# Side-chain swaps in a minibinder for Exosporium protein D

The target is Exosporium protein D from Bacillaceae, or possibly one domain of it.

Target sequence: MSTKDKSKNCNCEKMVVLREAFGEIFRPCDGNTYTLIEATATPMENVVAEIGNFGDCSVTFHFLQENGGTINKTVPANTGVRVVQIPGRILLVSVTCNCPCGTGSQCDAGAFVTFSQCVCCCPDDHDD

Starting binder: QNFFNFKFSPEDPTSELIGIIFQLVLELEEAGKKEEALEILNELMKIFPKFKMAQYVAEKYIDRIR

Structure prediction before any mutation:
Amino acid sequence: MSTKDKSKNCNCEKMVVLREAFGEIFRPCDGNTYTLIEATATPMENVVAEIGNFGDCSVTFHFLQENGGTINKTVPANTGVRVVQIPGRILLVSVTCNCPCGTGSQCDAGAFVTFSQCVCCCPDDHDD
Amino acid sequence: QNFFNFKFSPEDPTSELIGIIFQLVLELEEAGKKEEALEILNELMKIFPKFKMAQYVAEKYIDRIR
């Protein structure tokens, strides 16, 4: 199916769409790394992350960038929520439950991300 | 199914479910079904009381929808 729309490349109206995603894990403080949020199609841009640690060990949040880089943020045990801005185009948010802090140590960590996508909305010409 | 192309914590079914539920809430809100979205958020807070970050986020969504 062919769409003929000469305005798609030059006169597209740009719309910034704000989107949200949330992930949390509740696991022992075992040194393992857990996926929180994976973008499977479009990377997350202009990420503002509310990263939280309500558990007994420190955690390190990992933000995997599309270019292969990783931005790491460590949050001490029982800190609550921190707000961070993460540059670049983000594909994956994961978290490591670091310190094995002894008997009954619980990792409770999560990330609430707000990000943007730029959507190009062009007028659709019927039978043009 | 990945709502709007996301996967959540596939290693942990409970955590995966929480992420999917929040995406469902977002879709219900966008569809104008605010009462259903609020109902699901309130049930989430009862079912997963140990997930402190989920409760923090659920409270934000409840305030936004009302």

Every structure and every effect on binding described here comes from computation, not experiment.

## K7R

What does K7R do to the predicted strength of the complex? It strengthens it greatly, and this candidate becomes the parent, the design on which further swaps are made.

The binder's K7, in its strand, pairs backbone to backbone with target E38 and rests against E38 and T40. Arginine keeps all this and adds a salt bridge to E38. Its broad, charged tip may meet the carboxylate more readily, though that alone may not explain so large a gain.

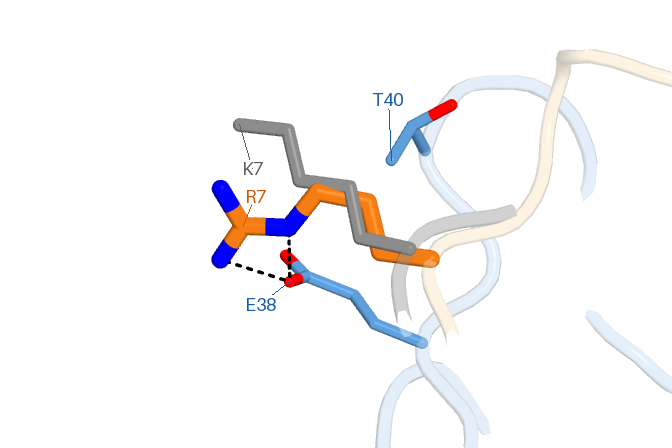
K7R beside target E38 and T40, with the old side chain gray, the new one orange and target residues blue. In every panel, a dashed line is a polar contact in that particular model; some don't hold up in repeat predictions, and the text doesn't count them.

## R7N

Does R7N leave predicted binding unchanged? No, it falls sharply, and the parent stays.

Asparagine is short and uncharged. The pose shifts: position 7 leaves target E38 and T40 to pair with the backbone of target F22 and G23, and binder N5 loses its hydrogen bonds to T40. A long, positive side chain probably helps keep the strand in place.

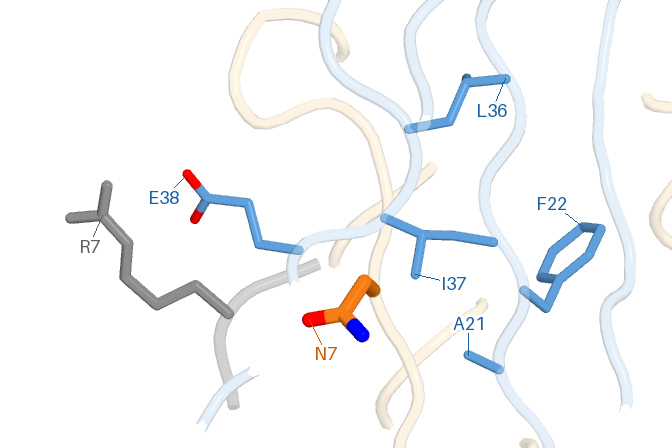
R7N near target F22, I37 and E38, with the old binder laid onto the new pose.

## M53K

Is M53K bad news for predicted binding? Yes, very bad news, and the swap is dropped.

Binder M53, in the third helix, nestles among target F22, E24, E50, F54, V81 and G110. Lysine forms salt bridges with target E24 and D108, but in a different pose that abandons most of those neighbors. A charge seems ill suited to this partly nonpolar site.

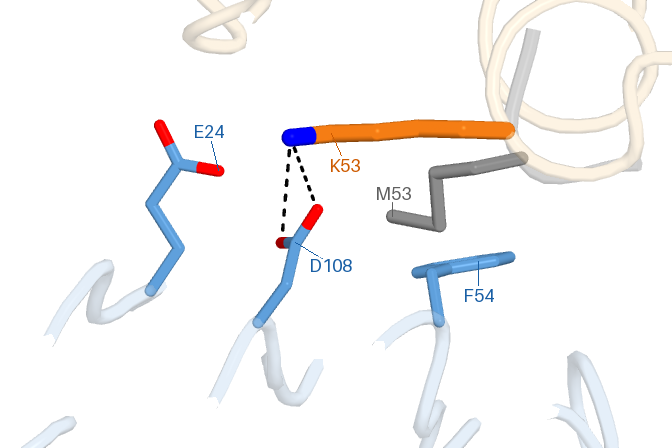
M53K with target E24, F54 and D108, the old binder laid onto the new pose.

## R7K, E11S and K50N

Is the candidate with R7K, E11S and K50N expected to keep, gain or lose binding? It is likely to keep it, so the parent stands.

Here lysine at binder position 7 does form the salt bridge with target E38, so arginine has no monopoly on it. In the following loop, S11 trades glutamate's contacts with target Y34 and T35 for a backbone hydrogen bond to target R27. Binder N50 only grazes target F26, which lysine leaned on. Gains and losses may be cancelling.

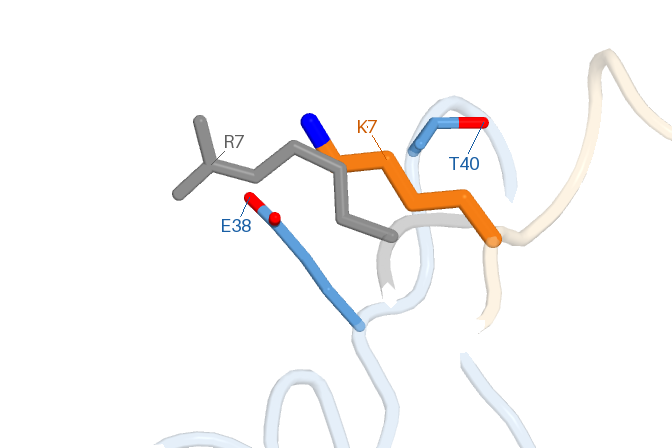
R7K beside target E38 and T40.

## R7E, Y61F and R64K

Do R7E, Y61F and R64K together improve or spoil predicted binding? They spoil it, and none is kept.

Binder E7 has no lasting contact, plausibly because target E38 repels it. In the third helix, F61 still touches target F112 but lacks the hydroxyl that bonded to target E20, while K64 loses arginine's salt bridge to E20. Each swap removes a link to an acidic residue, so the blame cannot be assigned to one.

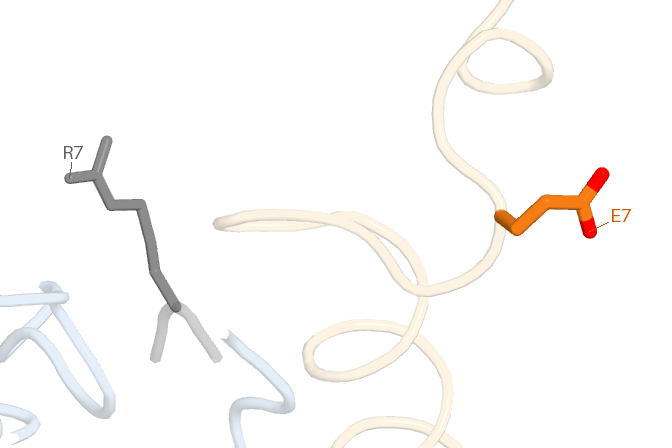
R7E with the old binder laid onto the new pose and no target residue close enough to draw.

## E11Q and F22W

Judge the candidate with E11Q and F22W: does predicted binding drop? Yes, steeply, and the parent remains.

Binder Q11 keeps the hydrogen bond to the backbone of target T35, but gives up glutamate's other contacts with T35 and Y34. In the first helix, binder W22 lies against target F22, as phenylalanine did. The larger ring may fit poorly, but these modest contact changes do not explain the size of the loss.

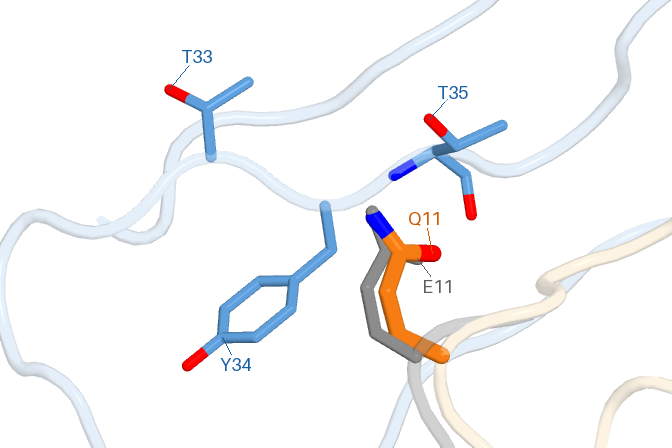
E11Q beside target T33, Y34 and T35.

## S9P

What does S9P do to the modelled strength of the complex? It weakens it, and serine stays.

Just past the strand, binder S9 hydrogen-bonds to the backbone of target E24, T35 and L36. Proline has neither a hydroxyl nor a backbone NH, and merely rests against target I25, T35 and L36. Binder P10 and E11 also lose contacts with T35. Nonpolar packing appears a poor replacement for these hydrogen bonds.

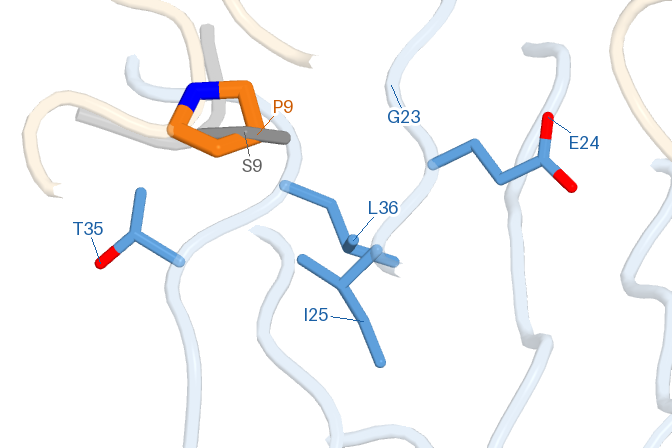
S9P among target E24, I25, T35 and L36.

## N5G and F6L

Do N5G and F6L leave predicted binding unchanged? No, it goes up, and this candidate is the new parent.

Binder position 5 holds target T40 through its backbone, so glycine keeps those bonds and sheds only a contact with target A41. At the start of the strand, binder F6 touched target A39, M44 and F115, whereas leucine touches R19 and F115. A smaller hydrophobic side chain beside a flexible glycine may settle more easily, but neither swap is tested alone.

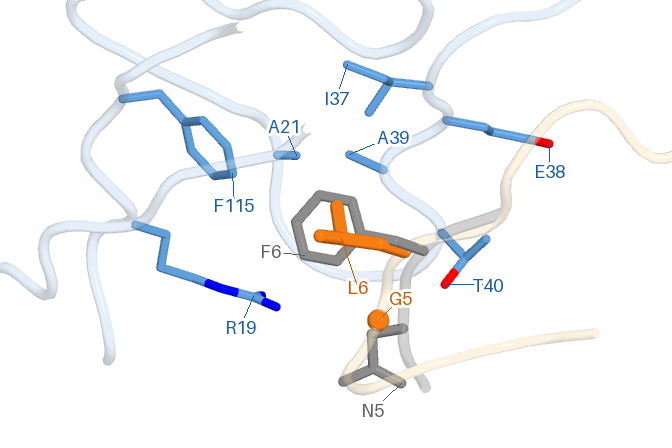
F6L and N5G near target R19, A39, T40 and F115.

## S9E and K52G

Are S9E and K52G bad news for predicted binding? Yes, severely so, and both are discarded.

In the parent, binder S9 bonds to the backbone of target T35. Binder K52, opening the third helix, lies on target F54 and makes backbone hydrogen bonds to E24 and D108. The candidate finds no reliable pose, so its contacts are unknown. Glutamate may be too large for serine's place, and glycine may loosen the helix.

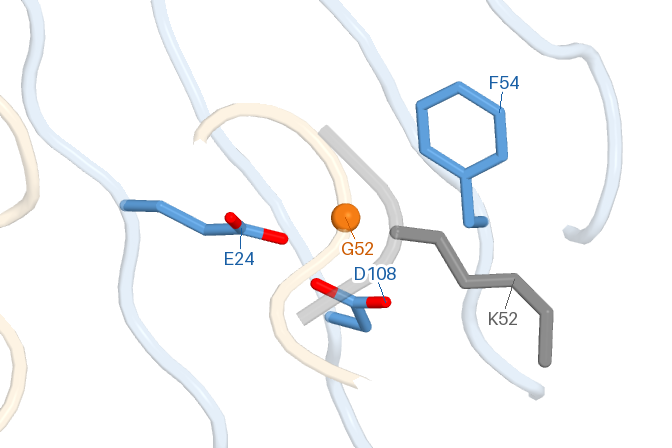
K52G near target E24, F54 and D108, with the variant laid onto the parent's pose.

## M53A

Is the M53A candidate expected to keep, gain or lose binding? It is likely to keep it, and the parent is unchanged.

Alanine gives up most of methionine's packing, touching target F54 and A109, and its backbone hydrogen bond moves from target E24 to D108. Binder S9, D12 and S15 gain contacts around target E24 and I25, perhaps compensating. Set beside M53K, this suggests that the site tolerates lost bulk better than added positive charge.

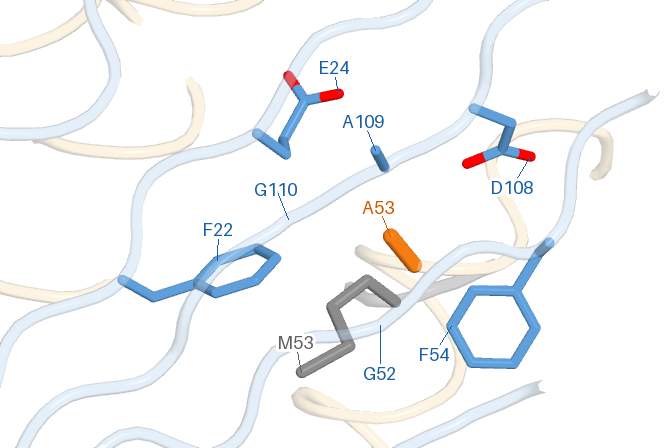
M53A near target F22, E24, F54, D108 and A109.

## E11F

Does E11F tend to improve or spoil computed binding? It tends to spoil it, so glutamate stays.

Phenylalanine at binder position 11 still touches target Y34 but cannot make glutamate's hydrogen bonds to T35. Serine also lacked them, in a candidate that held level, but it bonded to target R27 instead. A bulky ring with no replacement hydrogen bond may be the trouble.

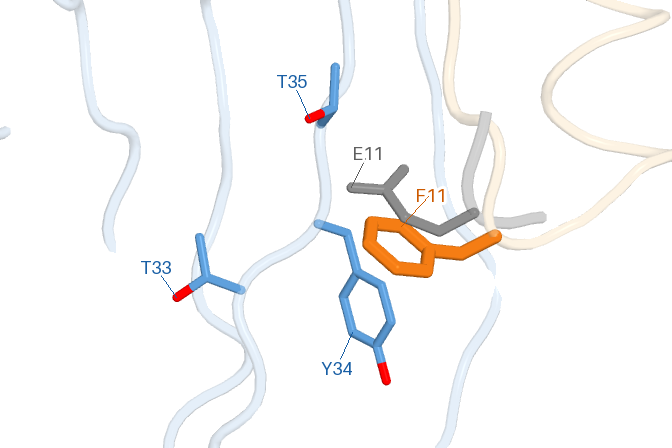
E11F beside target T33, Y34 and T35.

## P10R, E11K and K52G

Judge the candidate with P10R, E11K and K52G: does predicted binding drop? Yes, heavily, and the parent is retained.

Binder P10 and E11 sat against target T35, but R10 and K11 hold nothing consistently. Binder G52 hardly reaches target E24, F54 and D108, which K52 engaged. Two separate parts of the interface let go, and new contacts with target F26 apparently cannot compensate. K52G has now appeared in two large losses, though never alone.

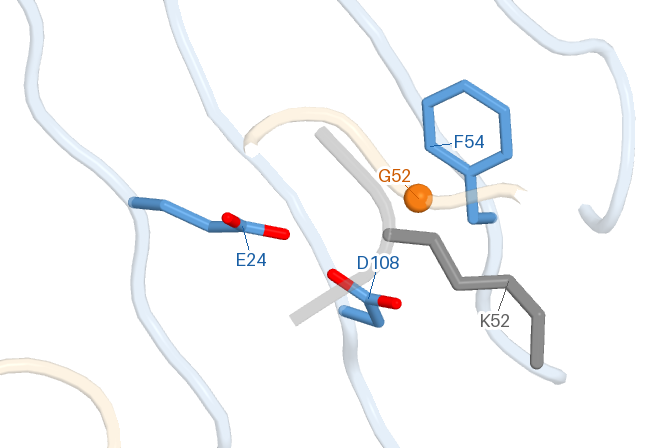
K52G near target E24, F54 and D108.

## F8Y, I18T and F22V

What do F8Y, I18T and F22V do to the predicted strength of the complex? They weaken it greatly and are not carried forward.

Binder F8, in the strand, and I18 and F22, in the first helix, all press on target F22. Y8 keeps that contact but loses target A21, T18 scarcely reaches the ring, and V22 keeps it but loses target F112. Adding hydroxyls and trimming bulk probably undermines this hydrophobic cluster.

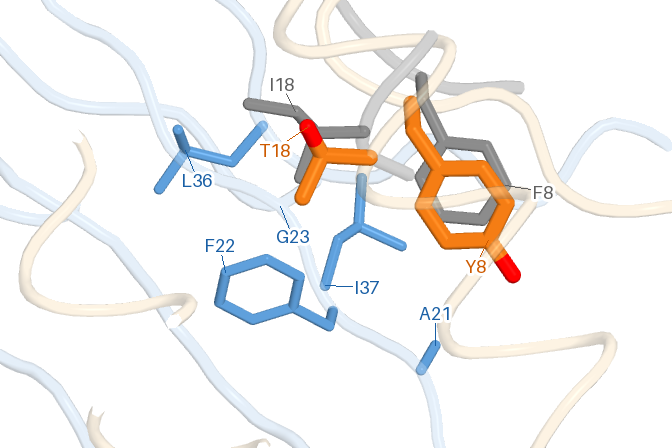
F8Y and I18T near target A21, F22 and I37.

## S15G, F51Y and M53A

Do S15G, F51Y and M53A leave predicted binding unchanged? No, it rises, and this candidate takes over as parent.

In the first helix, binder G15 gives up serine's hydrogen bond to target E24 and its contact with I25. Binder Y51, in a loop, lies on target E24 and F26 just as phenylalanine did. Binder A53 touches target F22, E24 and F54 and keeps its backbone bond to E24.

Binder S9 exchanges its bond to target T35 for bonds to the backbone of E24 and L36. Smaller side chains may let the binder sit closer around E24. M53A alone made little difference, so the gain seems to need at least one of the other swaps.

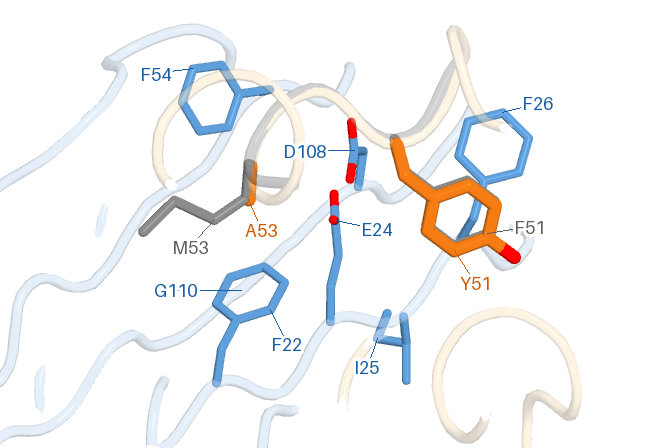
M53A and F51Y near target F22, E24, F26 and F54.

## L17E

Is L17E bad news for predicted binding? Yes, very bad, and leucine stays.

Binder L17, in the first helix, has no regular contact with the target, yet glutamate there leaves the complex without a dependable pose. Interface contacts cannot explain this. Leucine may support the binder's own fold, or an added negative charge may be unwelcome near an acidic surface.

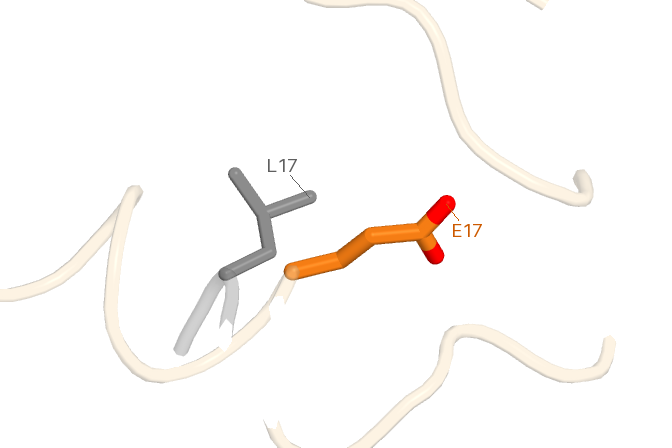
L17E, with no target residue close enough to draw.

## F4L, F22L and Y56R

Is the candidate with F4L, F22L and Y56R expected to keep, gain or lose binding? It is likely to lose a great deal, so the parent stands.

In the parent, binder F4 makes a backbone hydrogen bond to target R19, binder F22 packs against target F22, and binder Y56 bonds to target E50 while covering V81. No convincing pose emerges after the swaps. Losing the rings at 22 and 56 is a plausible cause, since a backbone bond should depend less on its side chain.

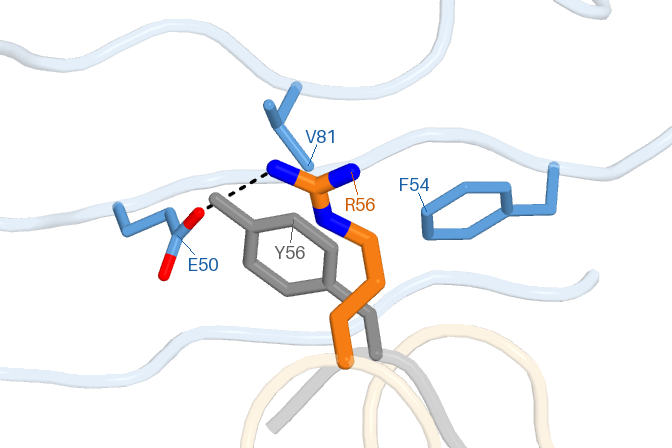
Y56R near target E50, F54 and V81.

## F4L and E30K

Do F4L and E30K improve or spoil predicted binding? They seem to do neither, and are not adopted.

Binder L4, in the opening loop, keeps the backbone bond to target R19. Binder position 30, in the first helix, stays clear of the target with either charge. This points to F22L, Y56R or both as the source of the previous loss.

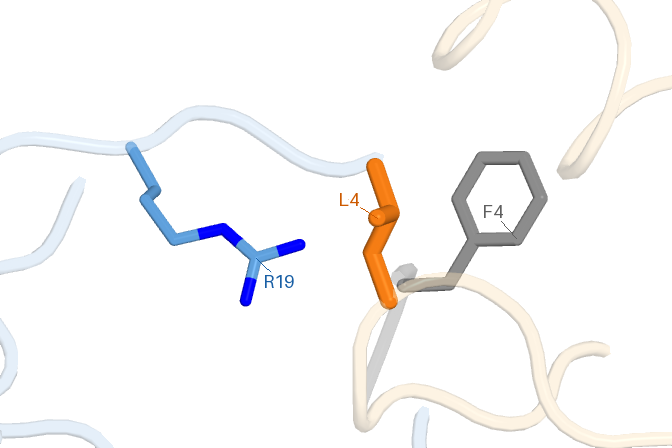
F4L beside target R19.

## R7V and D12L

Judge the candidate with R7V and D12L: does predicted binding drop? Yes, drastically, and the parent stays.

Valine cannot reproduce the salt bridge from binder R7 to target E38. Leucine lacks the carboxylate with which binder D12, in the loop, bonds to the backbone of target F26. The pose becomes too uncertain to read, and either loss could be responsible.

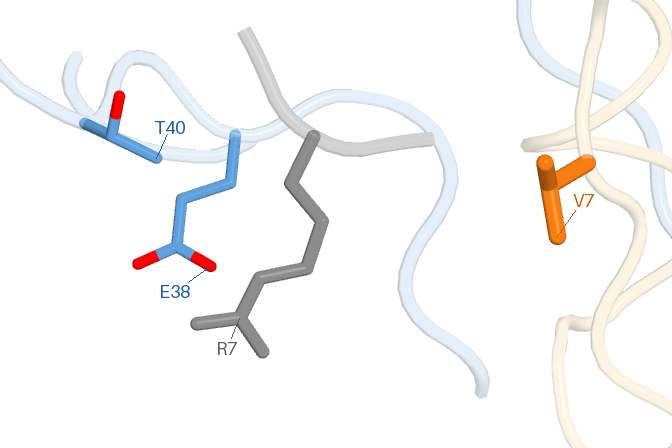
R7V near target E38 and T40, with the variant laid onto the parent's pose.

## F4L, E30K and E59K

What do F4L, E30K and E59K do to the predicted strength of the complex? Nothing notable, so the parent is kept.

Binder L4 again preserves the backbone bond to target R19. Binder positions 30 and 59, the latter in the third helix, make no sustained target contact before or after, which probably explains why reversing both charges matters so little.

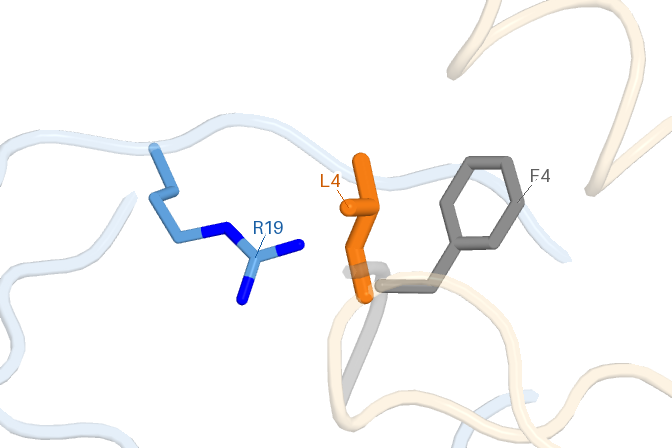
F4L next to target R19.

## The resulting design and what the target favors

The best design carries N5G, F6L, K7R, S15G, F51Y and M53A. It has a confidently modelled interface and is predicted to bind far better than the start.

Final binder: QNFFGLRFSPEDPTGELIGIIFQLVLELEEAGKKEEALEILNELMKIFPKYKAAQYVAEKYIDRIR

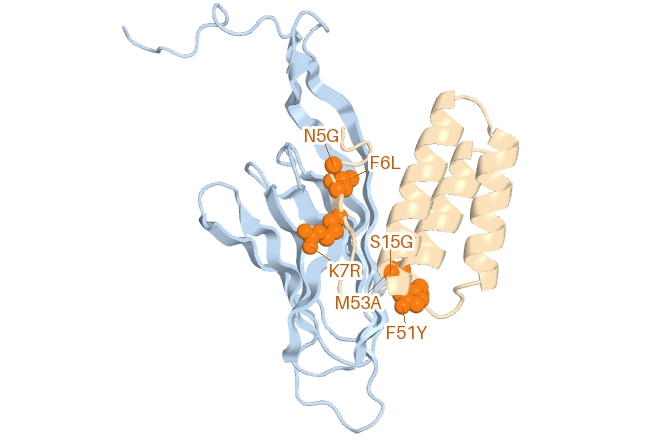
The final complex, with the target pale blue, the binder pale orange and the side chains that differ from the start as orange spheres.

The predictions favor a binder strand paired with the target's backbone at L36, E38 and T40. Along the binder, they favor a long, positive side chain at 7, preferably arginine, facing target E38; glycine at 5 together with leucine at 6; and serine at 9 for its hydrogen bonds. Polar residues at 11 and 12 suit the target backbone at T35 and F26.

Around target F22, the favored designs keep binder F8, I18, F22 and V57 as a hydrophobic cluster. Binder position 53 takes methionine or alanine, with alanine doing best alongside G15 and Y51. These designs also keep binder K52 against target F54, Y56 and K60 toward target E50, and Y61 and R64 toward target E20, though none of these is tested singly.

The single swaps to avoid in the binder are asparagine at 7, proline at 9, phenylalanine at 11, glutamate at 17 and lysine at 53. Glycine at 52 and replacements of binder F22 are suspect, though seen only in combinations. Binder positions 4, 30 and 59 appear to leave room for change with little effect on predicted binding.